# Fitting a minibinder to a bacterial isomerase

The starting design is a 69-residue minibinder with two helices joined by a loop. It lies across the largely helical surface of its target, 5-carboxymethyl-2-hydroxymuconate isomerase from Rhodobacterales.

Target sequence: MPNVKLFIDQTQYGQVEQGVSALLPELRDLLCRTLSVGPGACQIAVMPVMGLPDQPPINVEMQLMPKDGRTPDMLRQAGMDLRACLHAATGLHVAVRISALDPASYIALK

Starting binder: HSSESIAREIRRLRRRIEFAERRIRNARRMLANSGNLSPFAVRLARRALRRTIRRLAELLARLAKVARK

The predicted pose of the binder on its target:
């Protein structure tokens, strides 16, 4: 259910790609533990992007459905953990944004 | 195979080493203040940092080999 996108500045991508790729299964395990979901419910993708040089080189967007038990504290913990692990792997500034999807309008064709 | 090609490779390796060293310093500083992280995240972050340290050691070894030529 959690949908995670990692946007990495293209000028840094080649230097951090292997470390980030090695981390992806571990990040999925971290999210599954923190959010209490199975591994098939968490999707993570990495994309190189063009960005401004004075912005964080790594931006993480996580979207998920609201659910009983997904408190703001839990989501903040997941965000802090994600940011720390990616920073440890890359040494780069990481920004994280987490948003809830609207069940009334969200459509997923899987 | 040329002395210009060797010099170019040395400069490239030195740049990569400098970036890796800066990344390690930043990551260590962050982990020193990791009290708010879950225990699992701390273990993962430390593992990720160790991979970067291993990569730095590999780059240093490559530089030493190229510099002997």
């Amino acid at each position: 259910m959690p949908n995670v996108k990692l946007f990495i500045d293209q000028t840094q991508y080649g230097q951090v790609e292997q470390g980030v790729s090695a981390l992806l299964p571990e990040l999925r395990d971290l999210l599954c533990r923190t959010l209490s979901v199975g591994p098939g419910a968490c999707q993570i993708a990495v994309m190189p992007v063009m960005g401004l040089p004075d912005q964080p080189p790594i931006n993480v967007e996580m979207q998920l459905m609201p659910k009983d038990g997904r408190t703001p504290d839990m989501l903040r913990q997941a965000g802090m953990d994600l940011r720390a692990c990616l920073h440890a792997a890359t040494g780069l500034h990481v920004a994280v944004r987490i948003s809830a999807l609207d069940p009334a309008s969200y459509i997923a064709l899987k | 195979h040329s002395s210009e090609s060797i010099a170019r490779e040395i400069r490239r390796l030195r740049r990569r080493i400098e970036f890796a060293e800066r990344r390690i310093r930043n990551a260590r500083r962050m982990l020193a203040n990791s009290g708010n992280l879950s225990p699992f995240a701390v273990r993962l972050a430390r593992r990720a940092l160790r991979r970067t340290i291993r990569r730095l050691a590999e780059l240093l070894a490559r530089l030493a080999k190229v510099a002997r030529k």

All structures and binding effects here come from computation, and none is an experimental finding.

The binder's first helix runs from target Gln15 past target Gly91, His87 and Ala84. Its loop meets target Met80 and Asp81, and its second helix faces target Glu26, Leu30, Cys85 and Ala88. Each variant is built on the current lead and compared with it. Residues belong to the binder unless marked as the target's.

## 1. What does L37N + S38Q do in the loop?

Prediction: The variant is expected to be a much weaker binder. In the starting design, Leu37 rests on target Met80 and Ala84, while Ser38 hydrogen-bonds to target Asp81 through both backbone and side chain. The variant has no reliable placement, perhaps because asparagine suits the nonpolar patch poorly or glutamine is too long for serine's role.

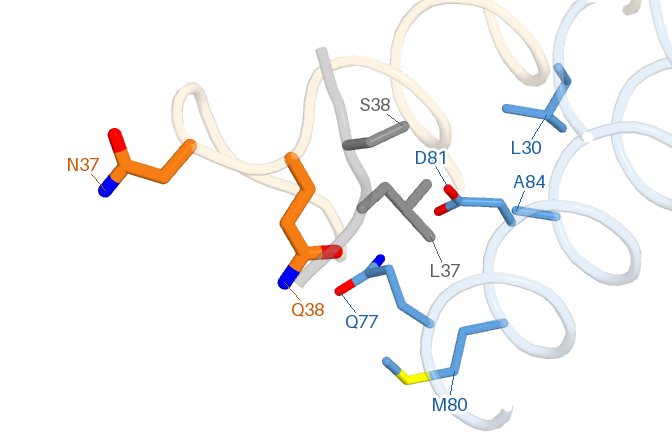
L37N + S38Q laid onto the earlier pose near target Met80, Asp81 and Ala84, with old side chains gray, new ones orange and target residues blue. The close-ups each come from a single predicted structure, whose polar contacts are dashed; some don't hold up in repeat predictions, and the text doesn't count them.

## 2. How does M30I + F40M fare, one edit in each helix?

Prediction: A stronger binder is expected, and it becomes the current lead. Ile30 keeps methionine's contacts with target Ala84, His87 and Ala88. Met40 stays on target Asp29 and Leu30 but leaves target Arg33, and Arg51 loses its salt bridge to target Glu26. These contacts do not explain the gain.

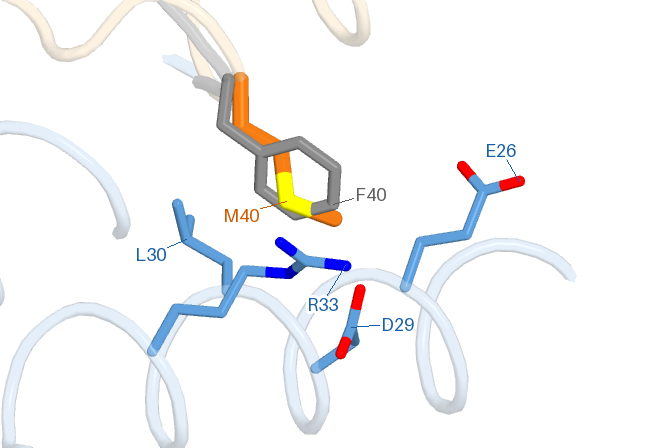
F40M beside target Asp29, Leu30 and Arg33.

## 3. What comes of R29Q + L37Y?

Prediction: This pair is expected to make a weaker binder. Tyr37 covers target Met80 and Ala84 as leucine did, but Gln29 in the first helix drops arginine's hydrogen bond to target His87. Arg23 also loses its bonds to the target backbone. These losses may outweigh new packing by Phe19.

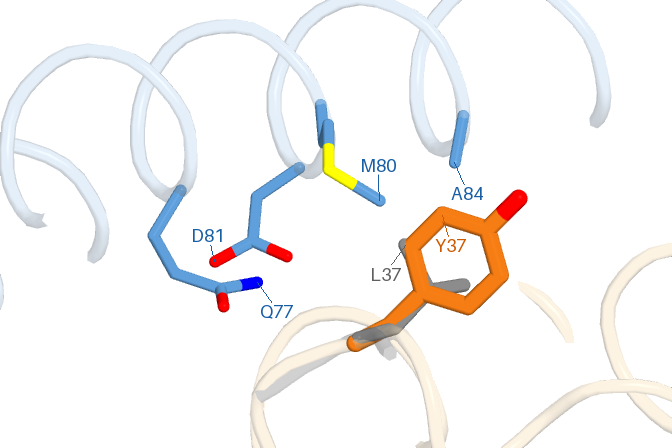
L37Y beside target Met80 and Ala84.

## 4. What about A41G + A45E in the second helix?

Prediction: The expectation is a far weaker binder. Ala41 normally sits against target Asp81, and Ala45 just grazes target Ala88. No dependable pose emerges. Glycine may loosen the helix, or glutamate may put charge against a nonpolar surface.

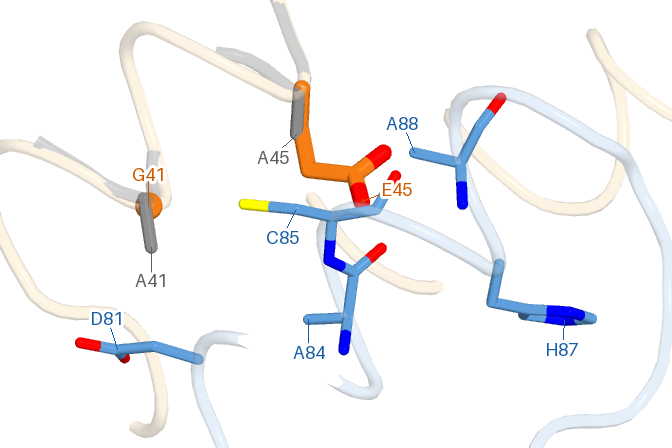
A41G + A45E laid onto the earlier pose near target Asp81, Ala84 and Ala88.

## 5. Where does R29Q + L37P lead?

Prediction: It is expected to be a weaker binder. Gln29 again lacks the bond to target His87, and the compact Pro37 reaches target Ala84 but not target Met80. Ile30 also slips off target Ala84 and Ala88. Both R29Q variants fall behind, which casts suspicion on that edit without isolating it.

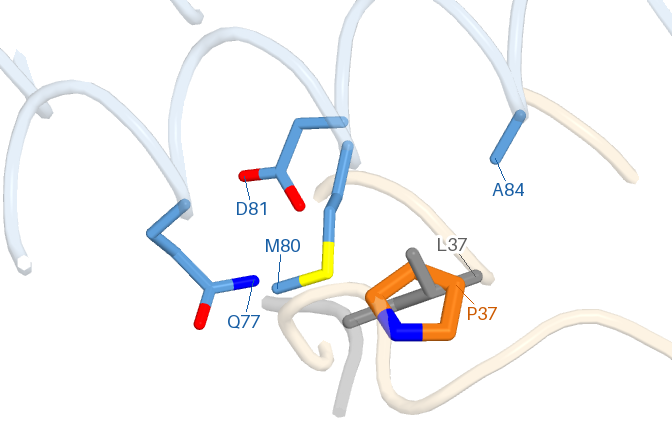
L37P near target Met80 and Ala84.

## 6. What is the effect of R22Y + M40K?

Prediction: A weaker binder is the expected result. Tyr22 in the first helix settles on target Gly91, which arginine only brushed. Lys40 keeps target Leu30 and trades packing on target Asp29 for a salt bridge to target Glu26. Meanwhile, Arg23 loses its backbone partner at target Thr90 and Ile30 leaves target Ala84. A new salt bridge evidently guarantees no gain.

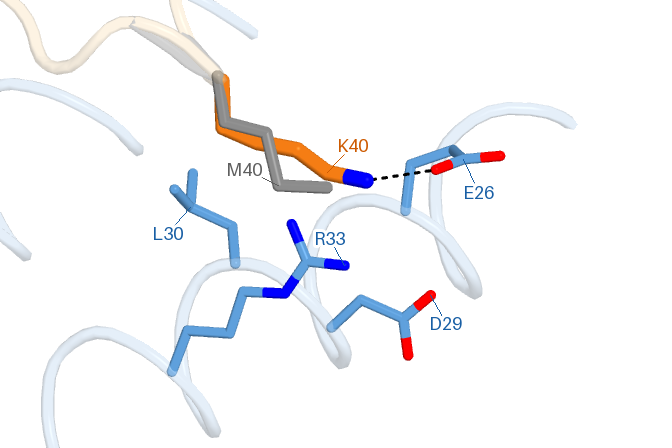
M40K among target Glu26, Asp29 and Leu30.

## 7. How does F19H + L44A compare?

Prediction: It is expected to be about as strong a binder, so the current lead stays. His19 adds a hydrogen bond to the packing on target Gln15. Ala44 in the second helix still touches target Glu26 but falls short of target Cys85, while Arg51 regains its salt bridge. Gains and losses may cancel.

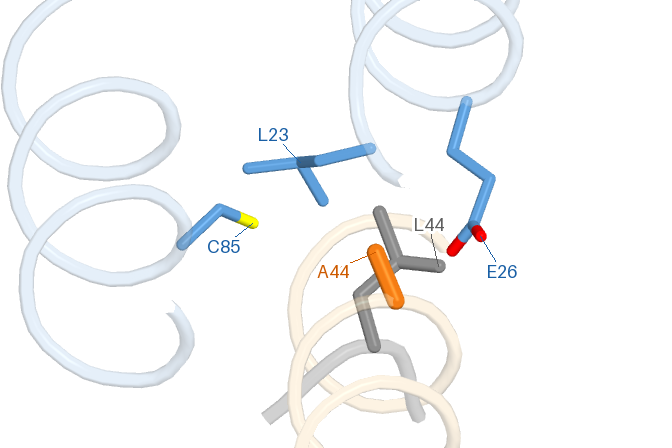
L44A near target Glu26 and Cys85.

## 8. What happens with A27L + R47K?

Prediction: This variant is expected to be a much weaker binder, and it finds no convincing pose. In the current lead, Ala27 in the first helix lies against target Ala88, and Arg47 in the second pairs with target Glu26. Lysine keeps the positive charge, so crowding by leucine is the likelier, though unproven, cause.

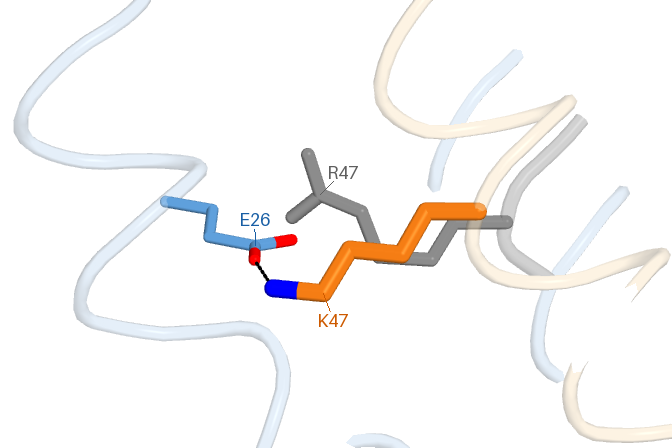
R47K near target Glu26.

## 9. What does R22Q + L44N change?

Prediction: A far weaker binder is expected, with no trustworthy placement. Arg22 had little contact to lose, whereas Leu44 lay on target Glu26 and Cys85. Since alanine at 44 was tolerated in variant 7, asparagine's polarity seems more suspect than its size, though R22Q may contribute.

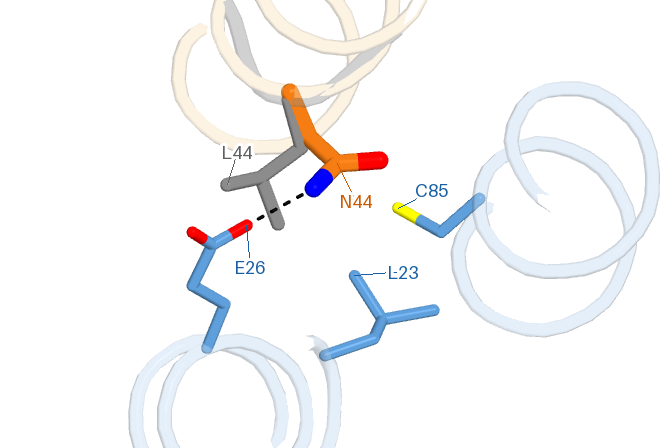
L44N near target Leu23, Glu26 and Cys85.

## 10. How does F19L + S38A turn out?

Prediction: The pair is expected to give a weaker binder. Leu19 still contacts target Gln15. Ala38 preserves the loop's backbone bond to target Asp81 but has no hydroxyl for the side-chain bond. That loss is a plausible cause, since hydroxyls pair well with carboxylates.

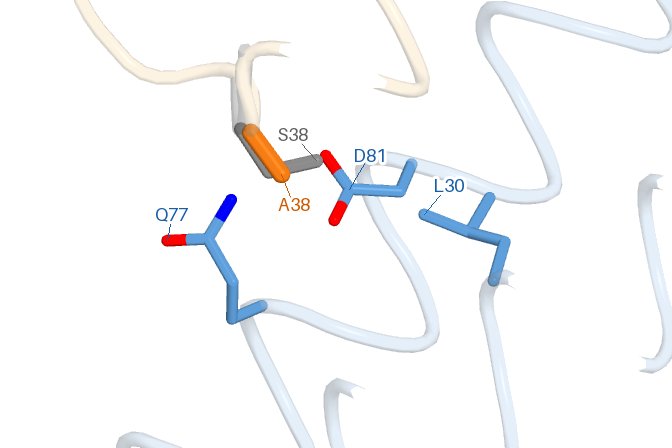
S38A beside target Asp81.

## 11. What follows from L37E + R47Q?

Prediction: It is expected to be a much weaker binder, and its position on the target is uncertain. Glu37 would put negative charge on target Met80 and Ala84, close to the acidic target Asp81. Gln47 cannot form arginine's salt bridge to target Glu26. Either edit could be responsible.

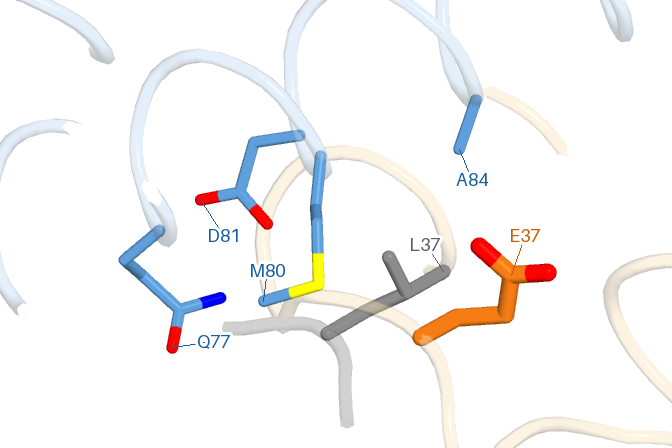
L37E laid onto the earlier pose near target Met80, Asp81 and Ala84.

## 12. What does R23Q + A48I bring?

Prediction: This variant is expected to be a stronger binder and takes over as the current lead. In the first helix, Gln23 bonds to the backbone of target Ala89, replacing arginine's bonds to target Gln15 and Thr90. In the second, Ile48 keeps alanine's contacts with target Ala88 and Ala89 and extends to target Leu23 and Cys85. Better filling of this nonpolar patch may help, although the edits are not tested separately.

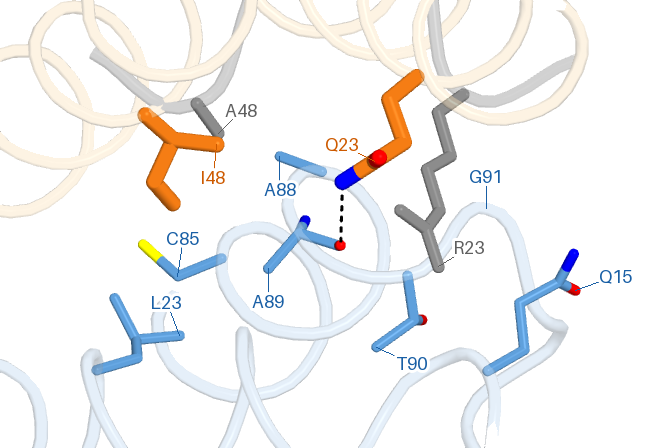
R23Q + A48I with target Leu23, Cys85, Ala88 and Ala89.

## 13. How does N26A + L37Y perform?

Prediction: A stronger binder is expected, and both edits carry forward into the current lead. Ala26 touches target His87 as asparagine did, and alanine generally favors a helix. Tyr37 spans target Met80 and Ala84, where leucine had come to touch only the latter. Arg22 and Arg29 gain hydrogen bonds to target Gln15 and His87, respectively. L37Y also appeared in variant 3, so its value may depend on the accompanying edits.

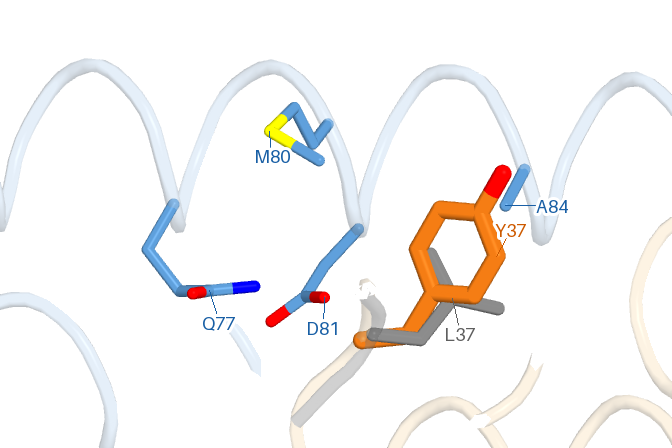
L37Y with target Gln77, Met80, Asp81 and Ala84.

## 14. What about F19T + Q23V in the first helix?

Prediction: The expected outcome is a far weaker binder. Phe19 by now covers target Gln15, Val16 and Thr90, whereas the short Thr19 hardly reaches the surface. Val23 touches target Ala89 and Thr90 but cannot make glutamine's hydrogen bond. Both new residues branch close to the backbone, which may also destabilize the helix.

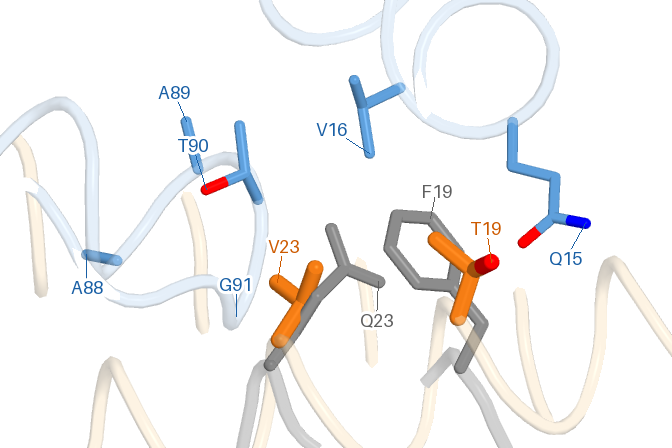
F19T + Q23V near target Gln15, Val16, Ala89 and Thr90.

## 15. Where does A45L + K69Q land?

Prediction: It is expected to be a comparable binder and is not carried forward. Leu45 reaches target Ala84 and Cys85, which alanine missed, but Arg22 and Arg29 lose their hydrogen bonds, possibly offsetting the added packing. Position 69, at the chain's end, makes no lasting contact in either form.

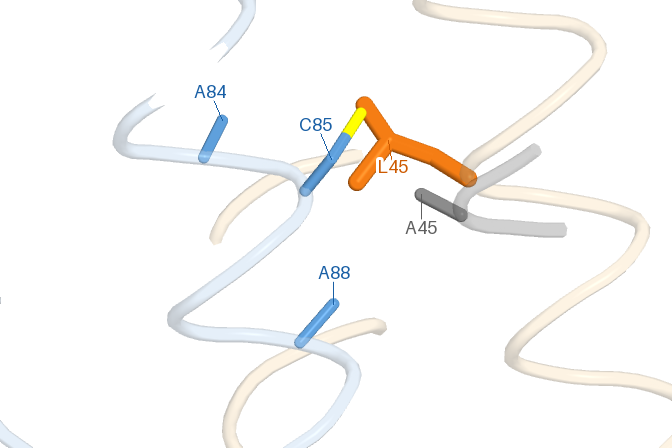
A45L beside target Ala84, Cys85 and Ala88.

## 16. What is the result of A41W + I48Y?

Prediction: The variant is expected to be a much weaker binder. Where Ala41 simply met target Asp81, tryptophan pushes in among target Leu27, Leu30, Leu31, Leu82 and Cys85 and bonds to target Thr34. Tyr48 touches target Leu23 but gives up isoleucine's contacts with target Ala88 and Ala89. Despite tryptophan's reach, the bulky rings may disturb the fit of the second helix.

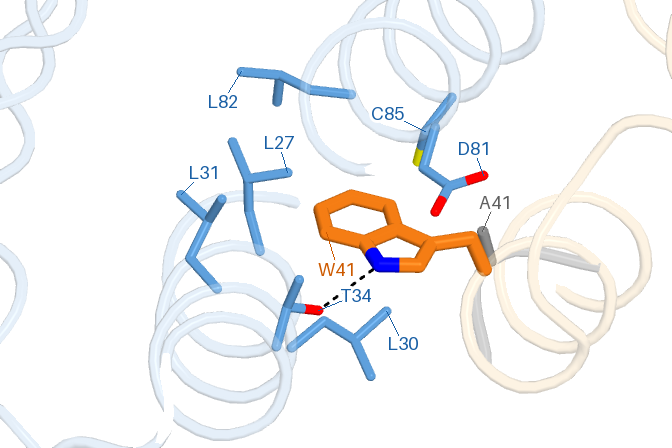
A41W among target Leu27, Leu30, Thr34, Asp81 and Cys85.

## 17. What difference does F19Q + E58R make?

Prediction: A binder of similar strength is expected, leaving the current lead in place. Gln19 stays on target Gln15 and hydrogen-bonds to it and to the backbone of target Thr90, perhaps compensating for the ring's lost packing. Position 58 in the second helix has no stable target contact with either charge.

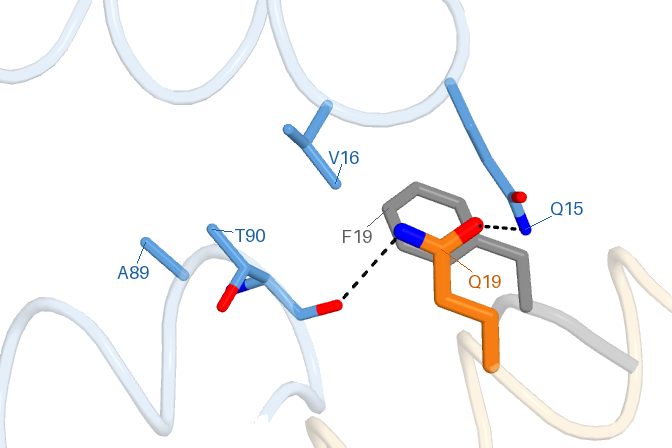
F19Q with target Gln15, Val16 and Thr90.

## 18. How does F19Y + L44I measure up?

Prediction: This is expected to be neither a stronger nor a weaker binder, and the current lead remains. Tyr19 keeps phenylalanine's packing and adds a bond to the backbone of target Ala89. Ile44 retains target Glu26 and Cys85 but loses target Leu23. Both edits largely preserve the original chemistry.

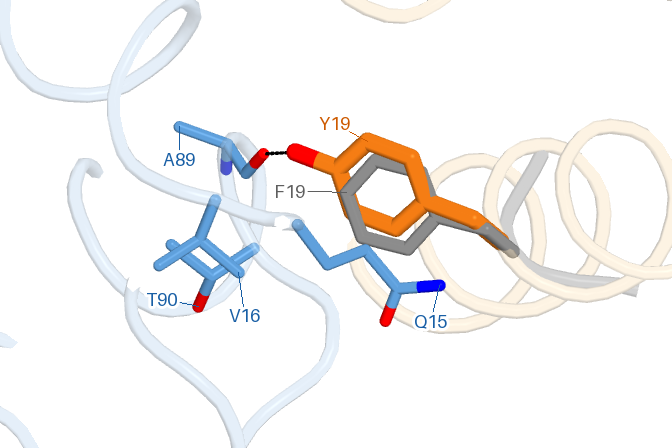
F19Y with target Gln15, Val16, Ala89 and Thr90.

## 19. What does L44M + R47K do?

Prediction: It is expected to be an equally good binder, or nearly so, and is not kept. Flexible Met44 adds target Leu27 and Leu30 to leucine's contacts, and Lys47 maintains the salt bridge to target Glu26. Lysine's acceptability here points toward A27L as the problem in variant 8, though the backgrounds differ.

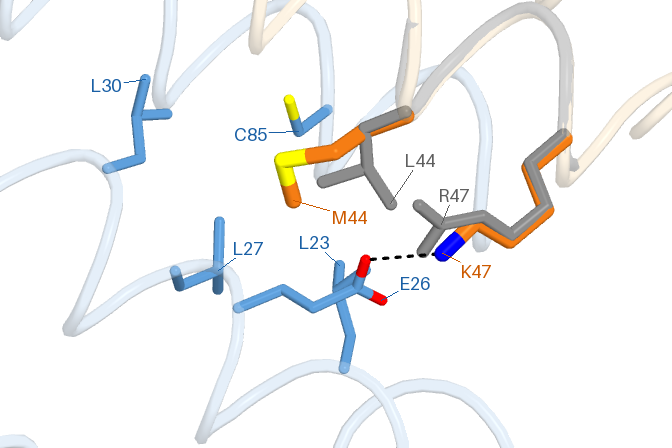
L44M + R47K with target Leu23, Glu26, Leu27, Leu30 and Cys85.

## What this target wants

The best design overall is variant 13, carrying R23Q + N26A + M30I + L37Y + F40M + A48I. It is expected to be a much stronger binder than the start, and its interface is modelled with confidence.

Final binder: HSSESIAREIRRLRRRIEFAERQIRAARRILANSGNYSPMAVRLARRILRRTIRRLAELLARLAKVARK

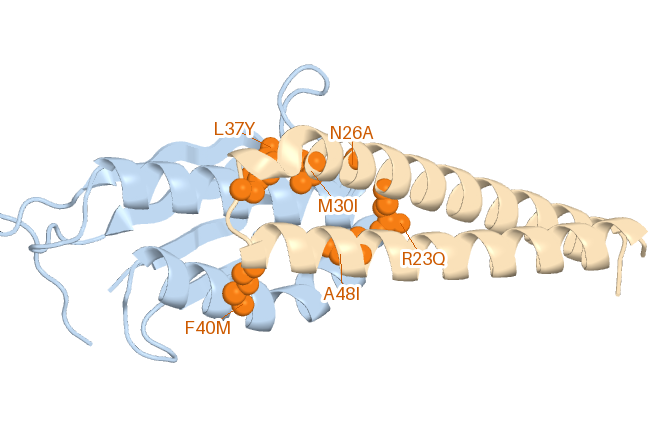
The final complex, with the target pale blue, the binder pale orange and side chains that differ from the start as orange spheres.

The predictions favor nonpolar side chains across the middle of the interface: Ile30 and Tyr37 around target Ala84, Met40 on target Leu30, Leu44 by target Cys85, and Ile48 on target Ala88 and Ala89. Position 44 accepts several nonpolar shapes, while positions 26, 27 and 41 look best kept as alanine.

They also favor specific polar partners: Ser38 for target Asp81, a positive charge at 47 for target Glu26, and Gln23 for the backbone of target Ala89. Arg22 and Arg29 seem worth retaining, though their hydrogen bonds come and go. Position 19 suits an aromatic ring or glutamine that reaches target Gln15.

The predictions argue against polar amides at 37 and 44, glutamate at 37 and 45, glycine at 41, large rings at 41 and 48, and short branched residues at 19 and 23. Because every edit comes in a pair, these individual preferences remain inferences.